# Redesigning a minibinder for an HTH HARE-type domain

The target is a bacterial HTH HARE-type domain-containing protein.

Target sequence: MENQQEIILKTLEILLEIQLSSVKKALGKDVSKSNIIRRKSVKRKSMIEYCVQILTGEQGPLHVDKLVNILEERFGRVTDRDPLSSALAKKAKQGLLVRRVSPAMFEILS

Starting binder: NNFDEEMFTQLGQRIIKEELKNALELWETFGYLDDELFDLYERLANLLRRVFPGQGVEEYDADFEDEDELYDFFQFVLQQ

Predicted starting complex, target first:
């Protein structure tokens, strides 16, 4: 369990990493080339899609805490337990992708 | 000591908003995110929900589909 001070420091760390990475990428791209790369909408794999991938590979139910850990460890995706559990529970209520086996326990919907 | 922790939190929240402003200016200036930057910003978004709890940020899903959703979320945080 992380306290508020640790969360603040991690947030500052990522903010500094973003700014450093942005500057390094700009230095690696010659701005005199006149090729301005415009932002475009890029569809990325969602947290739910990663969870489906994890649950398919695990062959059984996983606790949402484990899903949070695997998302960070395997895919570098940081998320909070409560928003992820809420999103998974919403899909399970709709009968889509996953099913809720017990509180905070989800498995792939076959 | 609660007083020292509260002061650190308030200072940290203020600094985070200033650095978020700076990061977004770089995004706007260079005009693109590769996969690495997108992942960093998405991780940032998830942490910001814990830095600023109860300010409507919980209405945003953990699941950002594109850059426009991320950008809109960050602008919402800066307006709070």
């Amino acid at each position: 369990m992380e306290n508020q001070q640790e969360i603040i420091l991690k947030t500052l760390e990522i903010l500094l990493e973003i700014q450093l990475s942005s500057v390094k990428k700009a230095l690696g791209k010659d701005v005199s080339k006149s090729n301005i790369i415009r932002r475009k909408s890029v569809k990325r794999k969602s947290m739910i899609e990663y969870c489906v991938q994890i649950l398919t590979g695990e062959q059984g139910p996983l606790h949402v805490d484990k899903l949070v850990n695997i998302l960070e460890e395997r895919f570098g995706r940081v998320t909070d337990r409560d928003p992820l559990s809420s999103a998974l529970a919403k899909k399970a209520k709709q009968g889509l992708l996953v099913r809720r086996v017990s509180p905070a326990m989800f498995e792939i919907l076959s | 000591n609660n007083f020292d922790e509260e002061m650190f939190t308030q200072l940290g929240q203020r600094i985070i908003k200033e650095e978020l402003k700076n990061a977004l200016e770089l995004w706007e200036t260079f005009g693109y995110l590769d996969d690495e930057l997108f992942d960093l910003y998405e991780r940032l978004a998830n942490l910001l929900r814990r830095v600023f709890p109860g300010q409507g940020v919980e209405e945003y899903d953990a699941d950002f589909e594109d850059e426009d959703e991320l950008y809109d979320f960050f602008q919402f945080v800066l307006q709070q």

All structures and binding outcomes here are computed, not measured.

## Round 1: Leu20→Ala/Leu44→Pro/Arg50→Ala

The binder's Leu20 and Leu44 rest on target Leu15, with Leu44 also reaching Ile18, while its Arg50 forms salt bridges to target Glu2 and Asp80. Do these replacements increase binding, decrease it or leave it unchanged?

Predicted binding falls sharply, so the starting design remains the template for further replacements. No reliable bound structure emerges. Proline probably disrupts the binder's second helix, though the three effects cannot be separated.

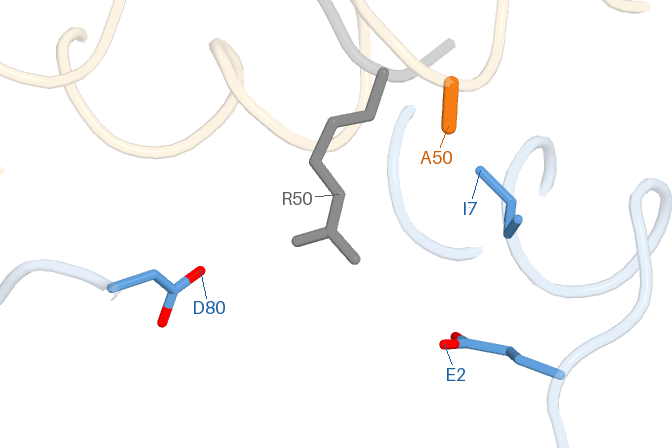
Arg50→Ala near target Glu2, Ile7 and Asp80, with the old side chain gray, the new one orange and target residues blue. Only one of the repeated predictions is pictured each time, with dashes for its possible hydrogen bonds; a bond that most other predictions lack is treated as absent in the text.

## Round 2: Leu47→His/Arg50→Ile/Asp68→Glu

In the binder's second helix, Leu47 lies against target Lys10, Thr11 and Ile14, and the salt-bridging Arg50 touches target Ile7. Binder Asp68 has no lasting contact. Should we expect an improvement?

Yes, predicted binding improves, and this becomes the template. His47 keeps leucine's partners, adds target Pro83 and hydrogen-bonds to Asp80. Ile50 meets target Ile7, Asp82 and Pro83, while Glu68 stays unengaged. Binder Arg43 takes over the Asp80 bridge, so the gain may come from covering Pro83 while keeping that acid paired.

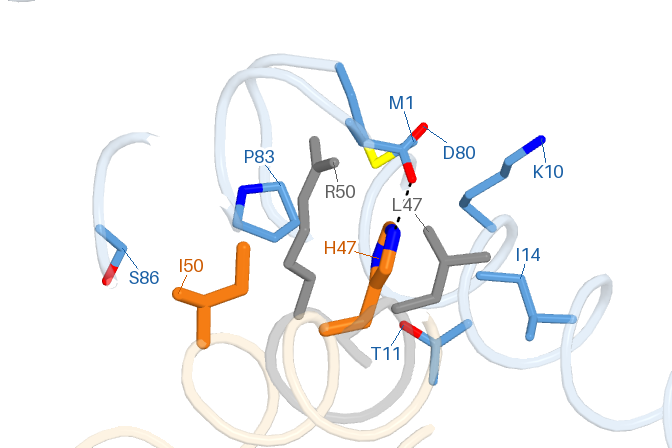
Leu47→His/Arg50→Ile among target Lys10, Thr11, Ile14, Asp80 and Pro83.

## Round 3: Phe64→Lys

Phe64, in a binder loop, only grazes target Ser46. Would binding suffer with lysine here?

Yes, it is predicted to suffer. Lys64 grazes the same serine, but neighboring Glu65 loses its bonds to target Lys43 and Arg44. The aromatic ring may help shape the loop.

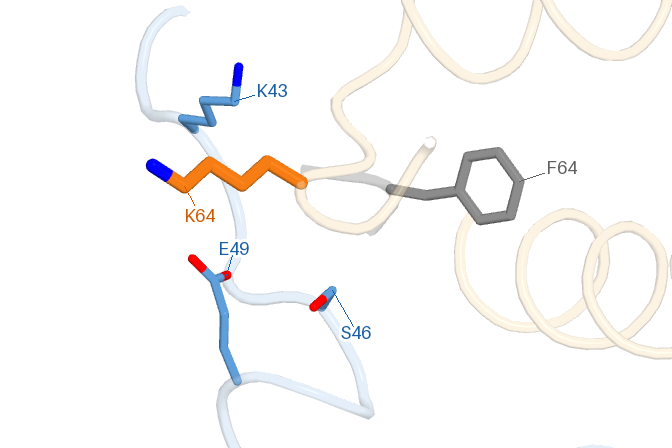
Phe64→Lys near target Lys43, Ser46 and Glu49.

## Round 4: Glu19→Lys/Asp34→Glu/Glu42→Gln

Binder Glu19 hydrogen-bonds to target Gln19, Asp34 pairs with target Lys25, and Glu42 engages target Arg44, Met47 and Arg77. Is this variant stronger or weaker than the template?

Weaker, by prediction. Glu34 preserves its salt bridge, but Lys19 loses the hydrogen bonds and Gln42 makes only a hydrogen bond to Arg77. Lost polar contacts are a plausible cause, though no single replacement can be blamed.

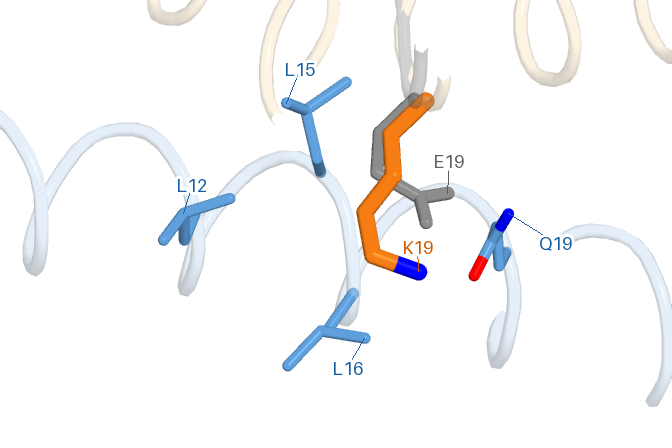
Glu19→Lys beside target Leu12, Leu15, Leu16 and Gln19.

## Round 5: Asp63→Tyr/Glu65→Asn

In the binder's loop, Asp63 touches target Ile48 and pairs with Lys91, while Glu65 bonds to target Lys43 and the Arg44 backbone. Does binding rise, fall or stay level?

It stays about level in the prediction, and the template stands. Tyr63 spreads across a target patch including Met47, Thr79, Pro83 and Leu84, while Asn65 disengages. Binder Asp39 and Glu42 also lose their Arg44 bridges, so gains and losses may cancel.

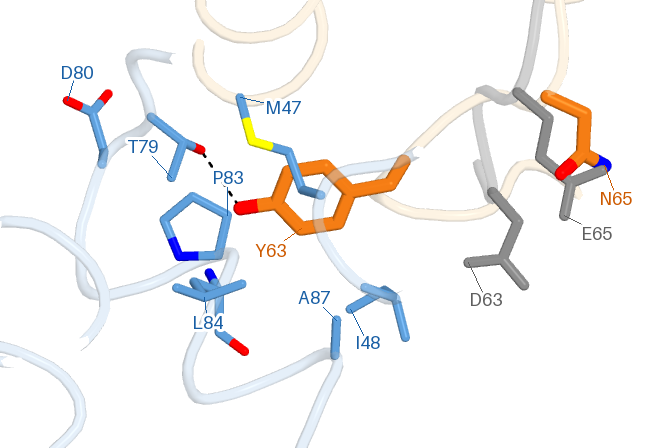
Asp63→Tyr/Glu65→Asn near target Met47, Ile48, Thr79, Pro83 and Leu84, with the old binder overlaid on the new pose.

## Round 6: Leu40→Lys/Glu65→Asp

Binder Leu40 leans on target Glu17 and Ile18, and Glu65 holds target Lys43 and Arg44. Should these replacements improve the binder?

No, expect no meaningful change, and neither is kept. Lys40 still touches Ile18, and Asp65 retains both partners. Lysine's hydrocarbon stem may partly stand in for leucine.

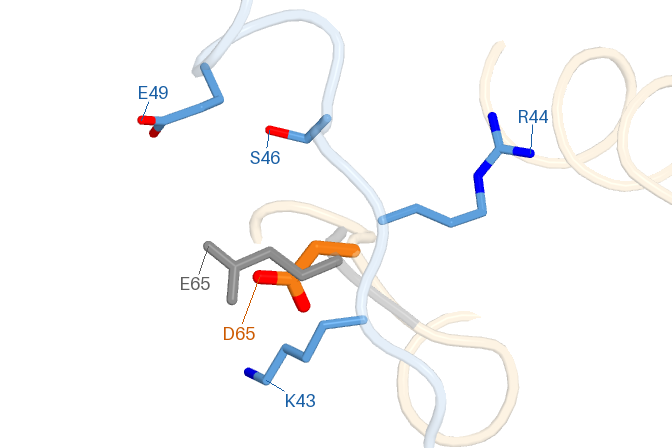
Glu65→Asp beside target Lys43, Arg44, Ser46 and Glu49.

## Round 7: Arg43→Asp/Arg49→Tyr

Binder Arg43 lies along target Ile14 and Val78 and pairs with Asp80. Further along the binder's helix, Arg49 skims target Pro83, Ser86, Ala87 and Lys90. Would replacing both hurt binding?

Yes, modelled binding declines. Asp43 only brushes Ile14, and Tyr49 only Lys90. Losing Arg43's reach and salt bridge is a likely contributor.

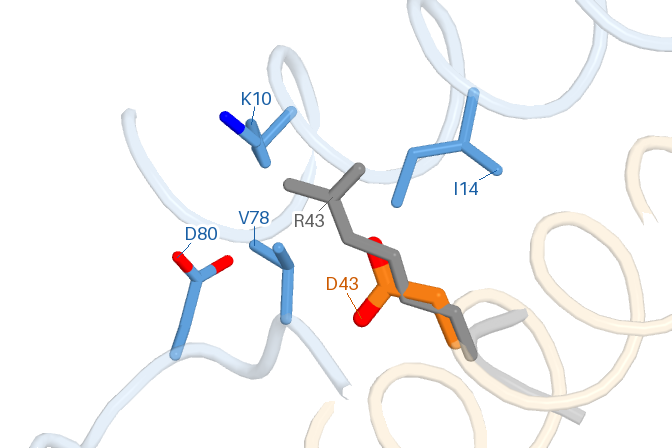
Arg43→Asp near target Lys10, Ile14, Val78 and Asp80.

## Round 8: Ala23→Asn/Asp35→Glu

Ala23, in the binder's first helix, sits loosely by target Leu15, Ile18 and Gln19, and binder Asp35 hardly reaches target Arg44. Do larger side chains make a stronger or weaker binder?

Neither, as the variant is predicted to be on par with the template, which stays. Asn23 hydrogen-bonds to Gln19 and the Leu15 backbone, and Glu35 pairs with Arg44. Contacts lost by binder Ile15 and Asp63 may offset these gains.

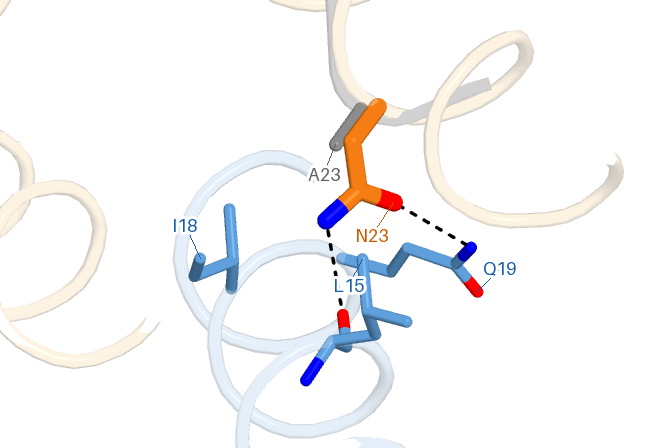
Ala23→Asn beside target Leu15, Ile18 and Gln19.

## Round 9: Asp34→Phe/Glu42→Ile

Binder Asp34 forms a salt bridge with target Lys25, as Glu42 does with target Arg44 and Arg77. Is binding increased, decreased or unchanged by hydrophobic replacements?

Predicted binding is essentially unchanged, and the template is retained. Phe34 finds no stable partner, and Ile42 just grazes Arg77. New packing by binder Glu36 and Leu37 may compensate, or these bridges may contribute little.

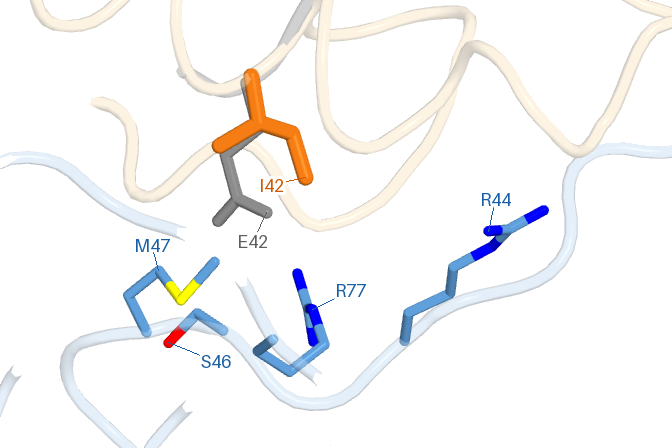
Glu42→Ile near target Arg44, Ser46, Met47 and Arg77.

## Round 10: Gly31→Tyr/Leu44→Tyr/Glu59→Tyr

Binder Gly31 has no regular partner, Leu44 nestles against target Leu15 and Ile18, and Glu59's backbone bonds to target Lys90. Should three tyrosines help?

No, expect a decline. Tyr31 reaches target Asn35 and Tyr44 adds target Thr11, but Tyr59 loses the hydrogen bond. Binder Ile16 and Leu20 both leave Leu15, suggesting that a bulky ring at 44 crowds the hydrophobic patch.

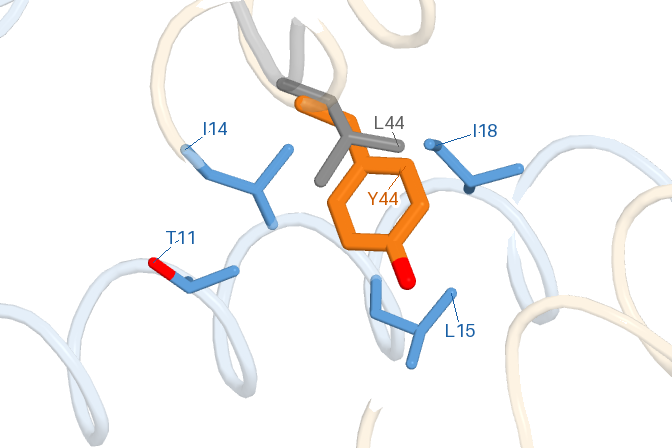
Leu44→Tyr among target Thr11, Ile14, Leu15 and Ile18.

## Round 11: Tyr60→Phe/Ala62→Pro

The binder's loop residues Tyr60 and Ala62 lightly touch target Lys90 and Ile48, respectively. Would binding suffer from these replacements?

No, it is predicted to improve, giving a new template. Phe60 remains peripheral, while Pro62 settles against target Ile48, Ala87, Lys90 and Lys91. Binder Arg49 also gains a hydrogen bond to target Ser86. Proline may both fill space and stiffen the loop, although its effect is not isolated.

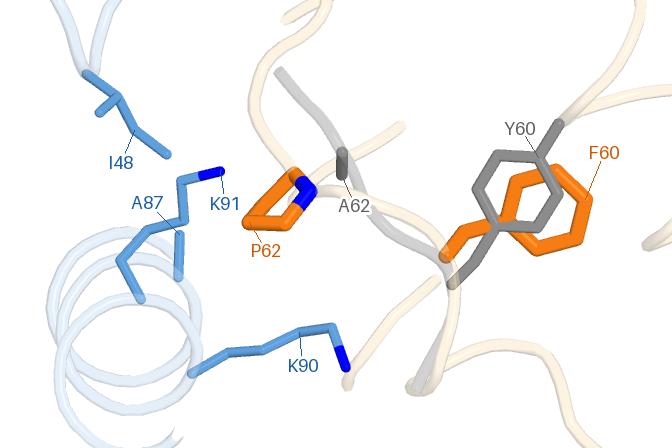
Tyr60→Phe/Ala62→Pro beside target Ile48, Ala87, Lys90 and Lys91.

## Round 12: Glu65→Asp

Binder Glu65 bonds to target Lys43 and Arg44, close to the target's like-charged Glu49. Does the shorter acid alone give a stronger or weaker binder?

Neither, as computed binding is about the same, so Glu65 stays. Asp65 loses the Lys43 salt bridge but keeps the backbone bond to Arg44, suggesting that the bridge is dispensable.

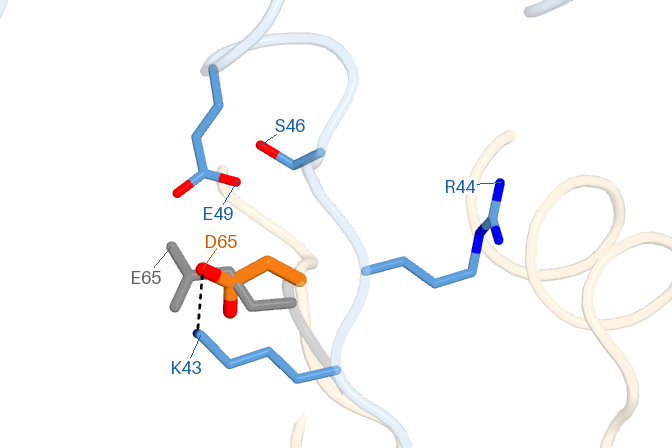
Glu65→Asp near target Lys43, Arg44, Ser46 and Glu49.

## Round 13: Asn46→Leu

Asn46, in the binder's second helix, makes only glancing contact with target Pro83 and Ala87. Does leucine raise binding, lower it or leave it alone?

It raises predicted binding and joins the template. Leu46 rests on Pro83, and binder Arg43 gains contact with target Thr79, though binder Pro62 leaves target Ile48. A nonpolar side chain probably suits Pro83's hydrocarbon ring better than an amide does.

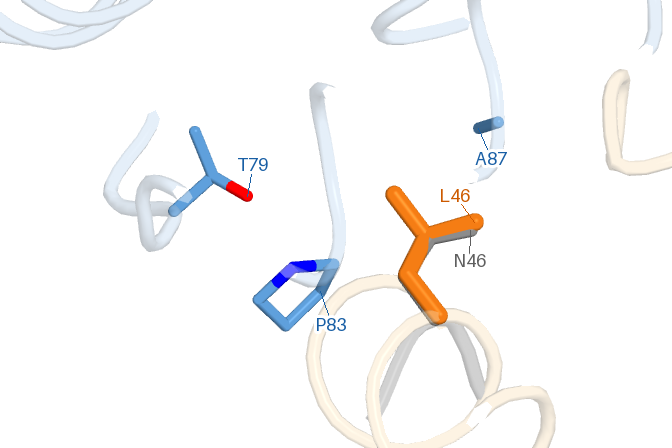
Asn46→Leu beside target Thr79, Pro83 and Ala87.

## Round 14: Arg49→Ile/Pro62→Leu

Binder Arg49 hydrogen-bonds to target Ser86, and Pro62 fits against target Ala87, Lys90 and Lys91. Should we expect this pair to improve the binder?

No, a decline is predicted. Ile49 loses touch with the target, and Leu62 keeps only Ala87. The missing hydrogen bond, a looser loop or both could be responsible.

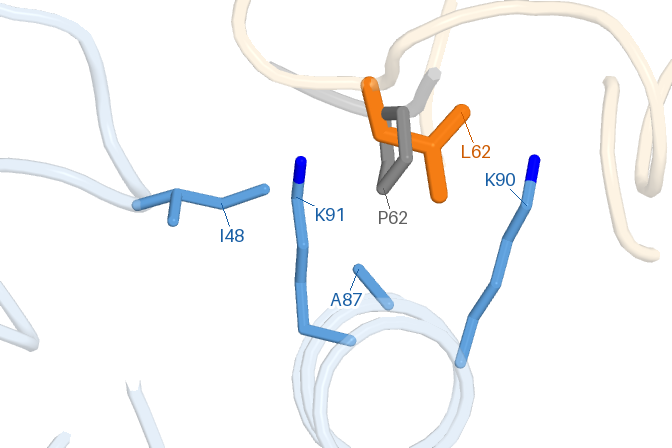
Pro62→Leu near target Ile48, Ala87, Lys90 and Lys91.

## Round 15: Phe8→Tyr/Glu67→Val

Phe8, in the binder's first helix, covers target Gln5, Ile8 and Leu9. Glu67, in its third, brushes target Arg38 and Arg39. Would replacing them harm binding?

No, it is expected to hold steady, and the template stays. Tyr8 gives up Leu9 while Val67 settles against Arg38, perhaps an even trade.

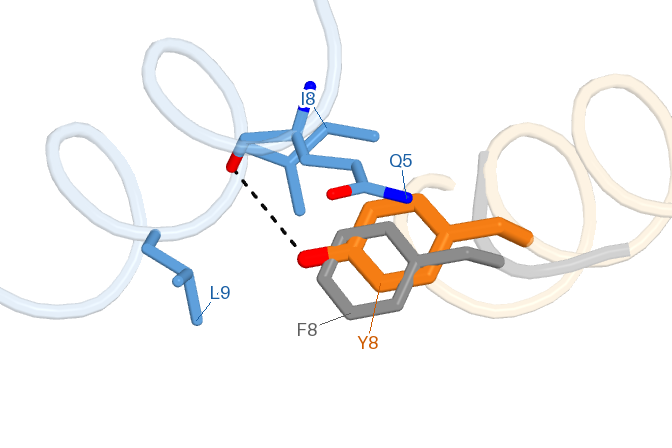
Phe8→Tyr beside target Gln5, Ile8 and Leu9.

## Round 16: Ile16→Val/Arg43→Leu/Glu59→Lys

Binder Ile16 contacts target Ile8, Thr11, Leu12 and Leu15. Binder Arg43 spans target Ile14, Val78, Thr79 and Asp80, and Glu59 skims target Lys90. Is this variant stronger or weaker than the template?

It is predicted to be weaker. Val16 no longer reaches Ile8, Leu43 loses Val78 and the Asp80 bridge, and Lys59 has no lasting partner. As in round 7, losing Arg43 accompanies a decline, but the other replacements may share the blame.

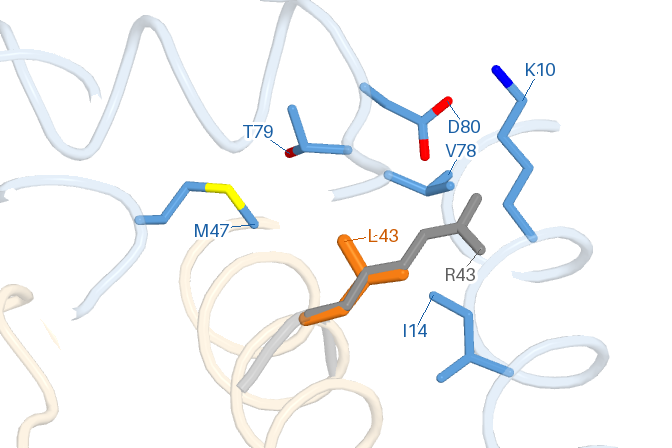
Arg43→Leu among target Ile14, Val78, Thr79 and Asp80.

## What this target wants

The best design comes from round 13 and is predicted to bind far better than the start. It carries Asn46→Leu/Leu47→His/Arg50→Ile/Tyr60→Phe/Ala62→Pro/Asp68→Glu.

Final binder: NNFDEEMFTQLGQRIIKEELKNALELWETFGYLDDELFDLYERLALHLRIVFPGQGVEEFDPDFEDEEELYDFFQFVLQQ

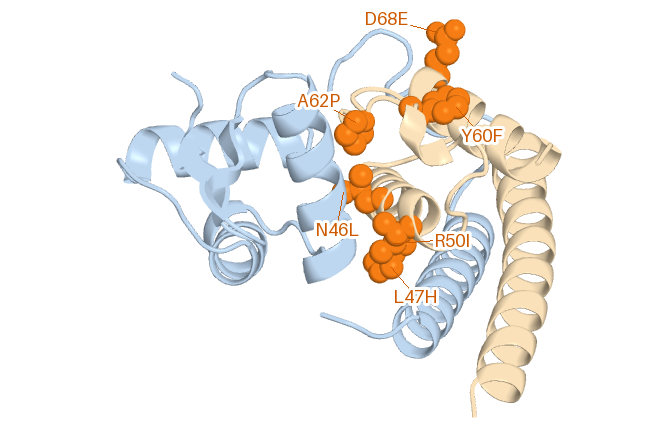
The final complex, with the target pale blue, the binder pale orange and side chains that differ from the start as orange spheres.

The predictions favor a hydrophobic binder face, including Phe8, Ile16, Leu20, Leu37 and Leu44, along the target helix bearing Ile8, Leu12, Leu15 and Ile18. The gains come beside it, where binder Leu46 and Ile50 give target Pro83 nonpolar partners and Pro62 fits against target Ala87, Lys90 and Lys91. Target Asp80 appears best served by a long, positive side chain at binder position 43 and a hydrogen-bonding one at 47. Among the retained replacements, only Leu46 is tested alone.

The predictions disfavor designs with proline or tyrosine at binder position 44, lysine at 19 or 64, or the loss of Arg43, Arg49 or Pro62, though only Phe64→Lys is isolated. The salt bridges from binder positions 34, 42 and 65 look more negotiable, and new contacts seem to offer little when they cost good ones elsewhere.